# Reshaping a minibinder against RsfS

The target is the ribosomal silencing factor RsfS from Gammaproteobacteria: MNSEQLLELVTTALEDIKAQNIRTIDVRGKTTLADYMVIASGTSGRHVQSAAESVALEAKKAGIQPLGVEGQESQEWVLVDLNDVIVHVMLPETRDFYNLEKLWLAEEAADTEKAAPEDPSLERVRRLRG

The starting design is an 82-residue minibinder: SPPFRIPLYMFRRAVKNALKAGDIEAAVRVLEPMAKFEKYMSPEDRKRFRELMERLKEAEGNPEKQKELLKELVELIEKMMQ

Structure prediction before any mutation:
């Protein structure tokens, strides 16, 4: 399965479970991380968890074992690493706070690298900050 | 808890991939956003991270030294993920 086929499998799984604001980012030539990043939102912590599980399950059915799954218990943000495609499912507030497109791709770094959390998500950021 | 493990996972993955590709500059560049997460590090880990980043900048033009420092950064990230 090539990375474009894997991307379609991932986006279909997310669409089927009604994840919101699904964004695909072609990162080939911009980072060595993967070919694609897929970022989607869940409407609740359980939805975030279920959407990530659906992606991992559909990949396994297609013979692709995740290299890693992180944050399964958090209900705010789950990562599914499928090697060529890295999938993030997040609550909207968590997604806005981390702004992964600016964090990893740097092309839009015009917002002054002050991606510091300044907002209602500060409590979650505090736990992350230590 | 806030999933600071996920940013750490991503940084580790990106550095390891860049090192495997032999692209030291990409590995250094991918670590720049990690500074935004210093607040989440323990004081000891933050001090070590800043030291390694400074030594990495000082080692510009010395890819063997930069590679060594990047491996130390991966080890630090793995410690923080424990």
């Amino acid at each position: 399965m090539n990375s474009e086929q894997l991307l379609e499998l991932v986006t279909t799984a997310l669409e089927d479970i009604k994840a919101q604001n699904i964004r695909t980012i072609d990162v080939r030539g911009k980072t060595t991380l993967a070919d694609y990043m897929v970022i989607a939102s869940g409407t609740s912590g359980r939805h975030v968890q279920s959407a990530a599980e659906s992606v991992a399950l559909e990949a396994k059915k297609a013979g692709i074992q995740p290299l890693g799954v992180e944050g399964q218990e958090s209900q705010e943000w789950v990562l599914v690493d499928l090697n060529d495609v890295i999938v993030h499912v997040m609550l909207p507030e968590t997604r806005d706070f981390y702004n992964l497109e600016k964090l990893w791709l740097a092309e839009e770094a015009a917002d002054t690298e002050k991606a510091a959390p300044e907002d209602p998500s500060l409590e979650r950021v505090r736990r992350l900050r230590g | 808890s806030p999933p600071f493990r996920i940013p750490l996972y991503m940084f580790r993955r990106a550095v390891k991939n860049a090192l495997k590709a032999g692209d030291i500059e990409a590995a250094v560049r991918v670590l720049e956003p990690m500074a935004k997460f210093e607040k989440y590090m323990s004081p000891e880990d933050r001090k070590r991270f800043r030291e390694l980043m400074e030594r990495l900048k000082e080692a510009e033009g010395n890819p063997e030294k930069q590679k060594e420092l990047l491996k130390e950064l991966v080890e630090l990230i793995e410690k923080m993920m424990q």

The site on RsfS spans a sheet, nearby loops and a helical patch. The strands present hydrophobic Trp77 and Leu79 alongside acidic Glu70 and Asp81. The loops supply Thr32, Leu33 and Asn83, and the helical patch adds Phe97, Tyr98, Leu103 and Trp104. The binder's first helix lies across the strands and loops, while its second meets the helical patch.

Each step makes one or more replacements in the running best. All structures and binding effects here come from computation, with none measured in a laboratory.

## Step 1: R13Q

With R13Q, predicted binding suffers. In the binder's first helix, Arg13 forms a salt bridge with target Asp81 and hydrogen bonds to the backbone of target Leu33 and Asn83. Glutamine, shorter and neutral, only grazes Leu33 and Asp81, and the binder settles differently. Losing the charge and those hydrogen bonds is the likely cost, and the starting design stays.

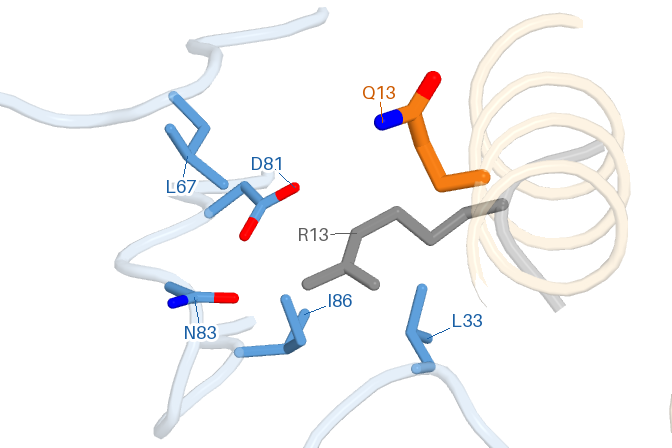
R13Q, with the old side chain in gray, the new one in orange, and target residues including Leu33, Asp81 and Asn83 in blue. In every panel, a dashed line is a polar contact in that particular model; only those that persist from model to model count as bonds in the text.

## Step 2: K36Y

The predicted affinity conferred by K36Y roughly equals that of the running best. Lys36, in the binder's second helix, only brushes target Leu103, and tyrosine adds an equally faint touch on target Phe97. The binder moves and gives up some first-helix packing. The ring apparently finds nowhere to bury itself, and it is not kept.

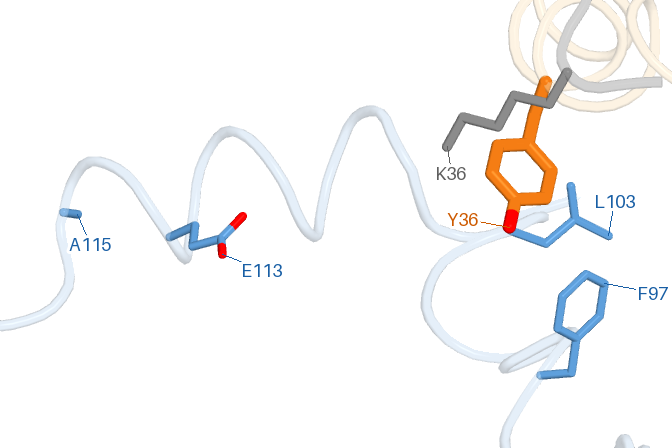
K36Y near target Phe97 and Leu103.

## Step 3: R5N

For the R5N variant, the computed binding result is near parity with the running best. Asparagine gives up the salt bridge between Arg5, early in the binder's first helix, and target Glu70. That pair may be worth little, as is common when water competes for both charges. Arg5 remains.

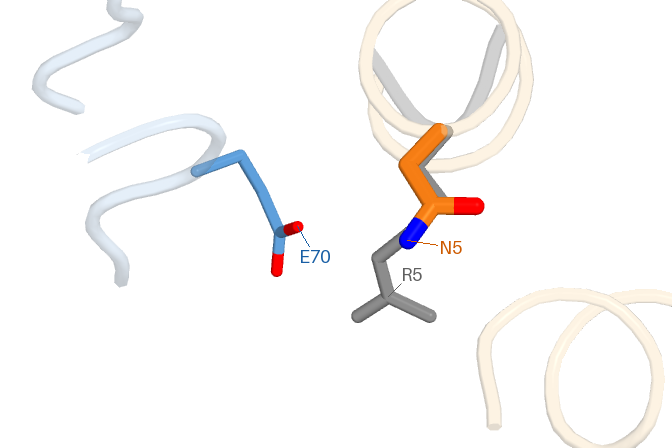
R5N beside target Glu70.

## Step 4: P3L/M10T

P3L/M10T, in the binder's first helix, is predicted to favor binding. Pro3 touches only target Trp77, whereas leucine also reaches Glu76 and Tyr98. Met10 spreads over target Leu33, Leu79, Ile86, His88 and Trp104, and the smaller threonine keeps only Leu33. Meanwhile, binder Ala18 comes to rest against target Thr32.

Leucine may add useful hydrophobic surface, or threonine may let the helix sit more comfortably, but their effects cannot be separated. Both enter the new running best.

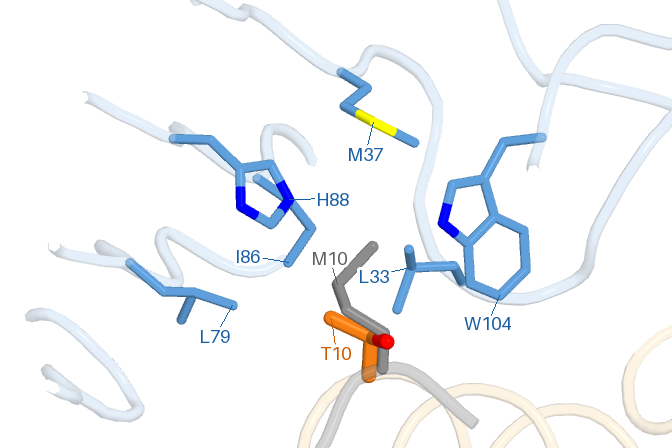
M10T among target Leu33, Leu79, Ile86, His88 and Trp104.

## Step 5: L3M/F11L

With L3M/F11L, modelled binding suffers badly. Methionine at binder position 3 keeps leucine's target partners. At position 11, however, leucine loses the phenylalanine's contact with target Trp104, and binder Asn17 also stops leaning on target Thr32. The missing aromatic contact is the more plausible cause, although the paired replacements leave that unproven. Neither is kept.

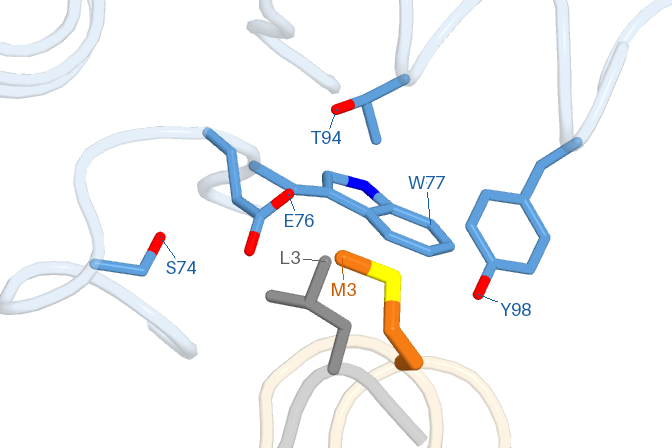
L3M near target Glu76, Trp77 and Tyr98.

## Step 6: S1W/T10Y

The expected affinity of S1W/T10Y trails far behind that of the running best. Ser1, at the binder's tip, has no lasting target contact, while Thr10 rests against target Leu33. The variant cannot be placed reliably, so its contacts are unknown. Tyrosine may be too bulky for a position facing the sheet, but the tryptophan could also contribute. Both are dropped.

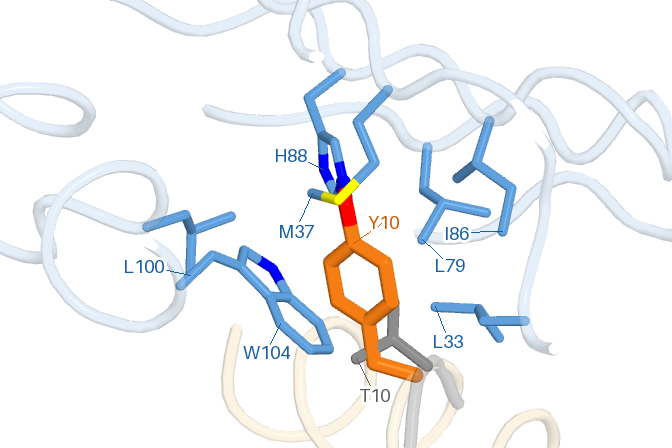
T10Y with target Leu33, Leu79, Ile86, His88 and Trp104.

## Step 7: P2S

For P2S, the predicted result is a gain in binding over the running best. Neither proline nor serine holds a steady contact with the target from this spot in the binder's opening loop, so the contacts do not explain the gain. Serine might give the backbone more freedom just before the helix. It is carried forward.

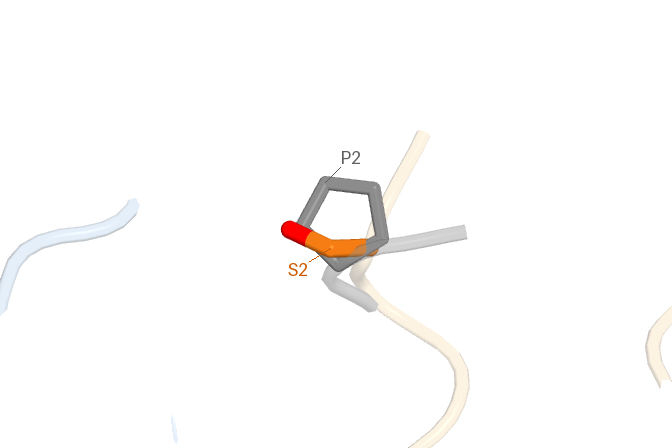
P2S, with no target residue close enough to be drawn.

## Step 8: R13K

R13K, within the binding region, favors binding in the model. In the running best, Arg13 pairs with target Asp81 and hydrogen bonds to Asn83, but lacks the backbone bonds it makes in the starting design. Lysine keeps the salt bridge and restores those bonds to target Leu33 and Asn83.

Together with the glutamine result, this suggests that positive charge matters here and that lysine delivers it with better geometry. Lys13 joins the running best.

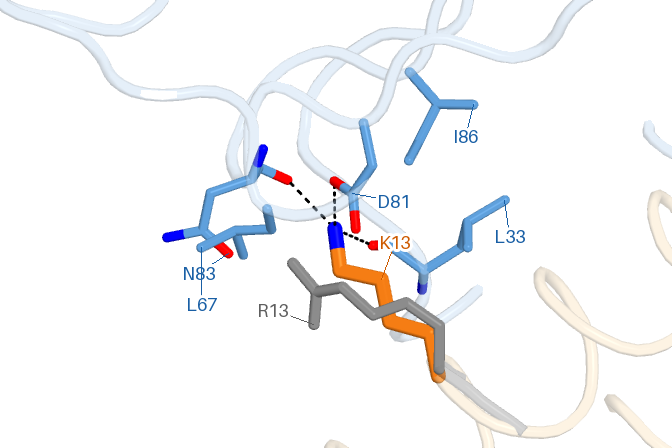
R13K near target Leu33, Asp81 and Asn83.

## Step 9: I6F

With I6F, computed binding falls sharply. Binder Ile6 lies against the sheet at target Glu70, Trp77 and Leu79. Phenylalanine keeps these and adds Gly71 and Val78. Nearby, binder Leu3 regains target Tyr98, a contact that has lapsed since step 4, while binder Tyr9 loses target Gly68.

The wider contact does not explain the loss, though a large rigid ring may fit less well than compact isoleucine. Ile6 stays.

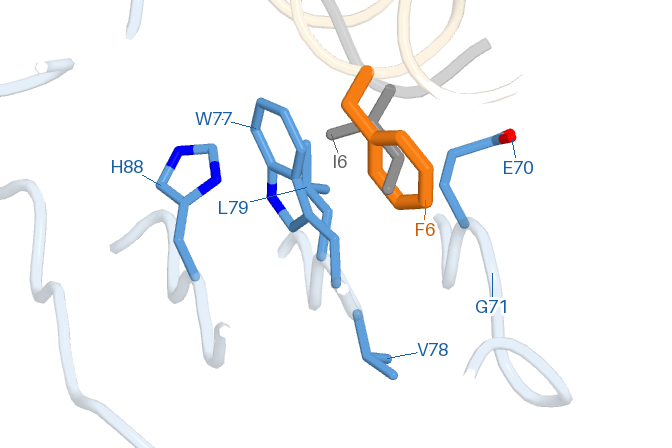
I6F against target Glu70, Gly71, Trp77, Val78 and Leu79.

## Step 10: A14D

The affinity predicted for A14D falls far short of the running best. Binder Ala14 sits against target Leu33, with a backbone hydrogen bond to Thr32. Aspartate hydrogen bonds to target Thr31 and the backbone of Thr32 and Leu33. Binder Tyr40 gains target Phe97, but binder Ala18 and Phe37 lose their packing against Thr32 and Leu103, respectively.

The new bonds probably cannot repay the cost of fitting a larger, charged group against this loop. Alanine is retained.

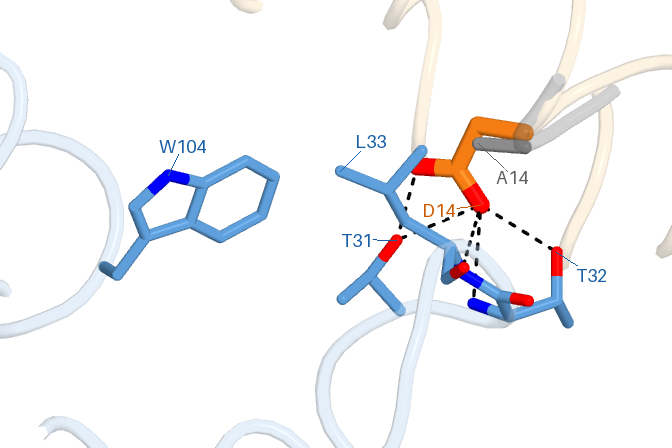
A14D beside target Thr31, Thr32, Leu33 and Trp104.

## Step 11: L3Q/Y9H

For L3Q/Y9H, the modelled result is a loss of binding relative to the running best. Gln3 trades leucine's packing against target Glu76 and Trp77 for a hydrogen bond to Glu76. His9 preserves most of tyrosine's contacts, including the hydrogen bond to target Asp81, but loses Gly68.

New contacts from binder Ile6 to target Val78 and binder Tyr40 to target Tyr98 do not compensate. Reduced packing at either replaced position could be responsible, and the pair is discarded.

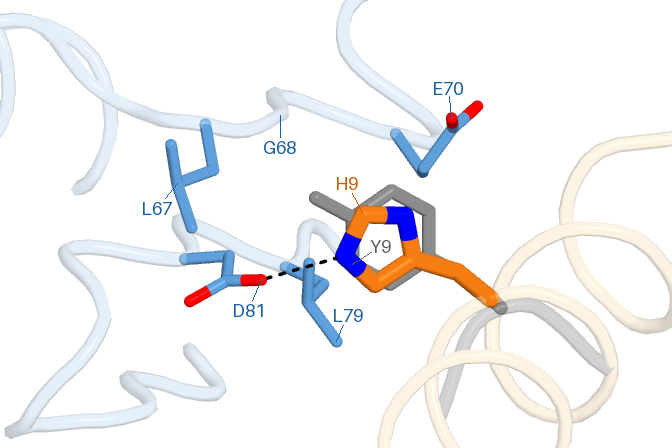
Y9H near target Gly68, Glu70, Leu79 and Asp81.

## Step 12: Y9Q

Y9Q is predicted to strongly disfavor binding. Binder Tyr9 covers target Gly68, Glu70 and Leu79 while hydrogen bonding to Asp81. With glutamine, no trustworthy arrangement of the complex emerges. Glutamine can form hydrogen bonds but has no broad ring to lay on the sheet, which suggests that the aromatic surface matters. Tyr9 stays.

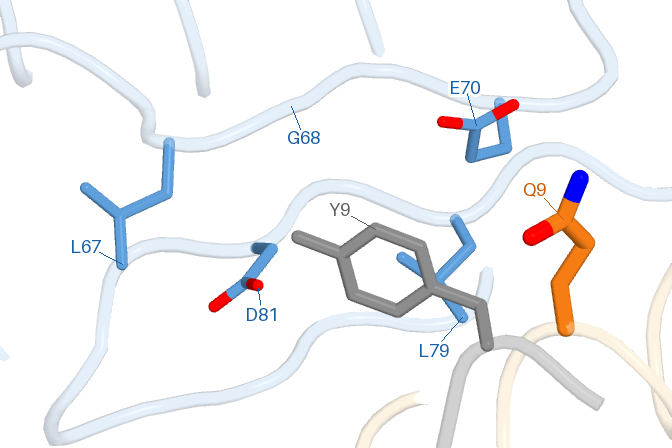
Y9Q with target Gly68, Glu70, Leu79 and Asp81.

## Step 13: L3F/A26V

With L3F/A26V, expected binding weakens. Binder Phe3 keeps target Glu76 but leaves Trp77 for Thr94 and Tyr98, making a backbone hydrogen bond to the latter. In the second helix, Ala26 only skims target Thr32, whereas valine meets Leu122 near the target's C-terminus.

Binder Asn17 and Ala21 also engage that end of the target, while Asn17 and Ala18 lose their packing against Thr32. The new contacts may be poor substitutes for the old, though neither replacement can be blamed alone. Both are set aside.

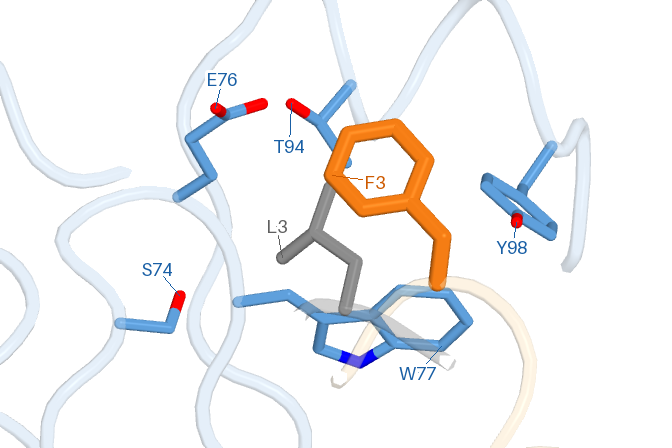
L3F among target Glu76, Trp77, Thr94 and Tyr98.

## Step 14: A18V

The computed affinity of A18V trails that of the running best. Alanine and valine both touch target Thr32 from the binder's first helix, and the variant adds a contact between binder Val30 and target Thr31. These contacts offer no clear reason for the loss. Valine's branched side chain may suit a helix less well, and Ala18 is kept.

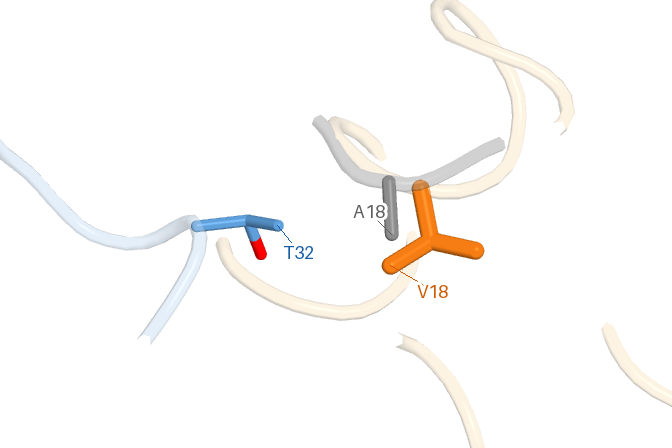
A18V beside target Thr32.

## Step 15: A26I

For A26I, the binding prediction is about level with the running best. Despite its greater size, isoleucine only grazes target Thr32, just as alanine does. This position in the binder's second helix seems too peripheral for added bulk to help, so alanine remains.

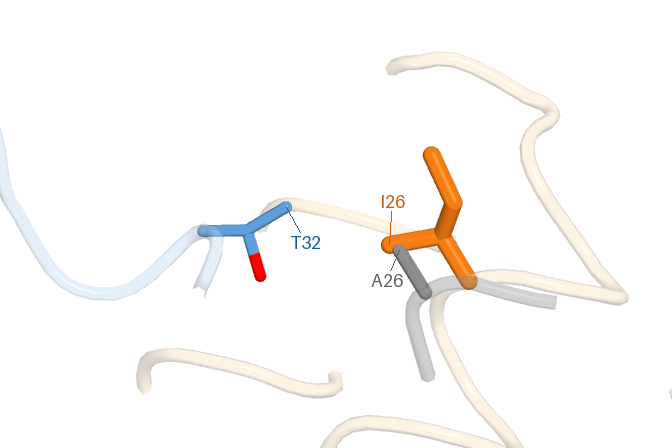
A26I near target Thr32.

## Step 16: N17R/A18P

N17R/A18P, in the binder's first helix, disfavors modelled binding. Asn17 rests on target Thr32 and hydrogen bonds to its backbone. Arginine bonds to the backbone of both Thr32 and Leu33 and adds a salt bridge to target Asp84. Pro18 touches Thr32 as alanine does.

Proline lacks the amide hydrogen that a helix relies on, so it may outweigh any benefit from arginine, though neither is tested alone. The running best is unchanged.

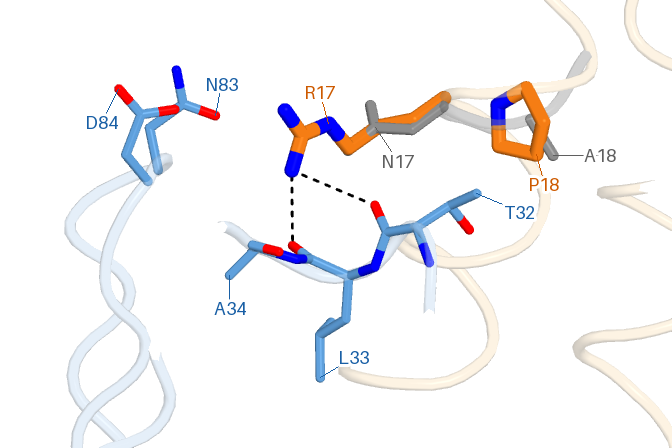
N17R/A18P near target Thr32, Leu33 and Asp84.

## Step 17: P7Y/A14H

With P7Y/A14H, predicted binding suffers heavily. Binder Pro7 nestles against target Trp77, and Ala14 against the target loop at Thr32 and Leu33. The variant yields no dependable placement from which to read new contacts. Both replacements put large rings where small residues meet the target, so crowding at either is plausible. Neither is adopted.

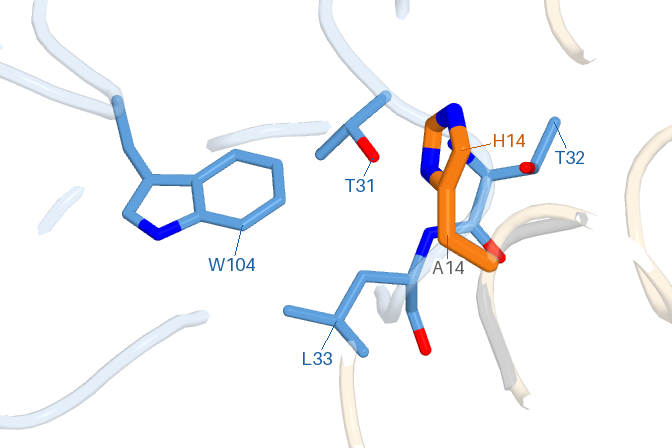
A14H, laid onto the earlier design's pose, with target Thr31, Thr32, Leu33 and Trp104.

## Step 18: L31A/P33L

The predicted affinity conferred by L31A/P33L exceeds that of the running best. In the binder's second helix, Pro33 touches target Leu103, and leucine extends that contact to Trp104. Binder position 31 has no persistent target contact before or after.

Better coverage of the hydrophobic patch and a more regular helix are reasonable explanations, but an indirect contribution from L31A cannot be excluded. Both are kept.

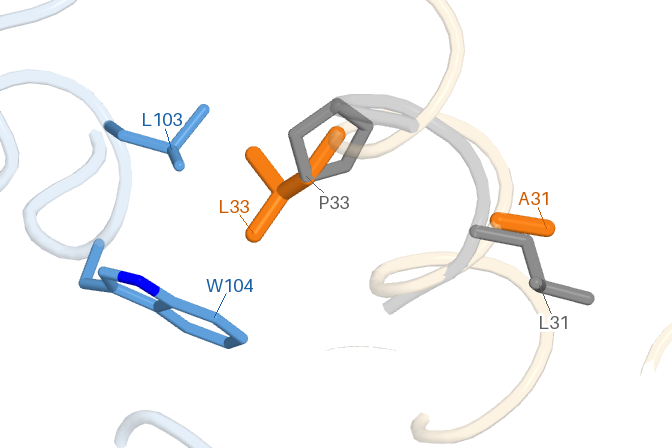
L31A/P33L with target Leu103 and Trp104.

## The resulting design

The overall best design carries P2S/P3L/M10T/R13K/L31A/P33L. It is predicted to bind far better than the start, and its interface is modelled with confidence.

Its sequence is: SSLFRIPLYTFRKAVKNALKAGDIEAAVRVAELMAKFEKYMSPEDRKRFRELMERLKEAEGNPEKQKELLKELVELIEKMMQ

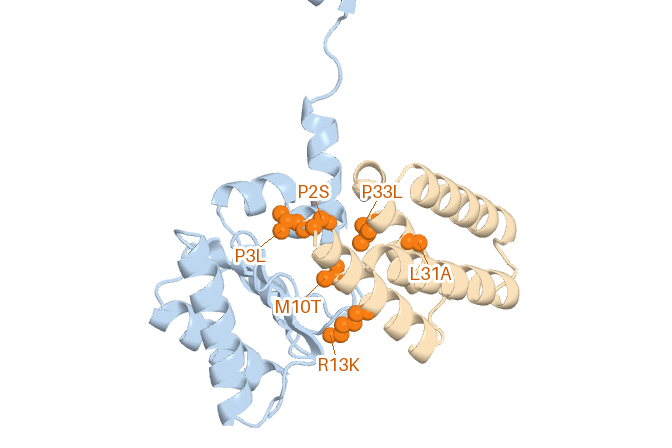
The whole final complex, with the target in pale blue, the binder in pale orange, and side chains that differ from the start as orange spheres.

## What RsfS wants from a binder

Against the target's sheet, the predictions favor closely fitted hydrophobic residues: binder Leu3, Ile6 and Pro7 around target Trp77, and an aromatic Tyr9 that also hydrogen bonds to target Asp81. They favor a positive charge at binder position 13, with lysine the best of those tried, while the salt bridge from binder Arg5 appears dispensable.

Facing the target loop at Thr32 and Leu33, they favor small side chains, namely binder Ala14 and Ala18, and perhaps Thr10. Over the helical patch, the best design places binder Phe11 and Leu33 against target Leu103 and Trp104, with binder Phe37 and Tyr40 alongside. The evidence for binder positions 3, 7, 10, 11 and 33 comes only from paired replacements, and positions 37 and 40 are untested.

The predictions argue against a phenylalanine at binder position 6, bulk or negative charge at 14, and valine or possibly proline at 18. They also discourage removing the charge at 13, the ring at 9 and, less certainly, the ring at 11. Extra contacts alone are a poor guide, since several variants touch more of RsfS and are still predicted to bind less well.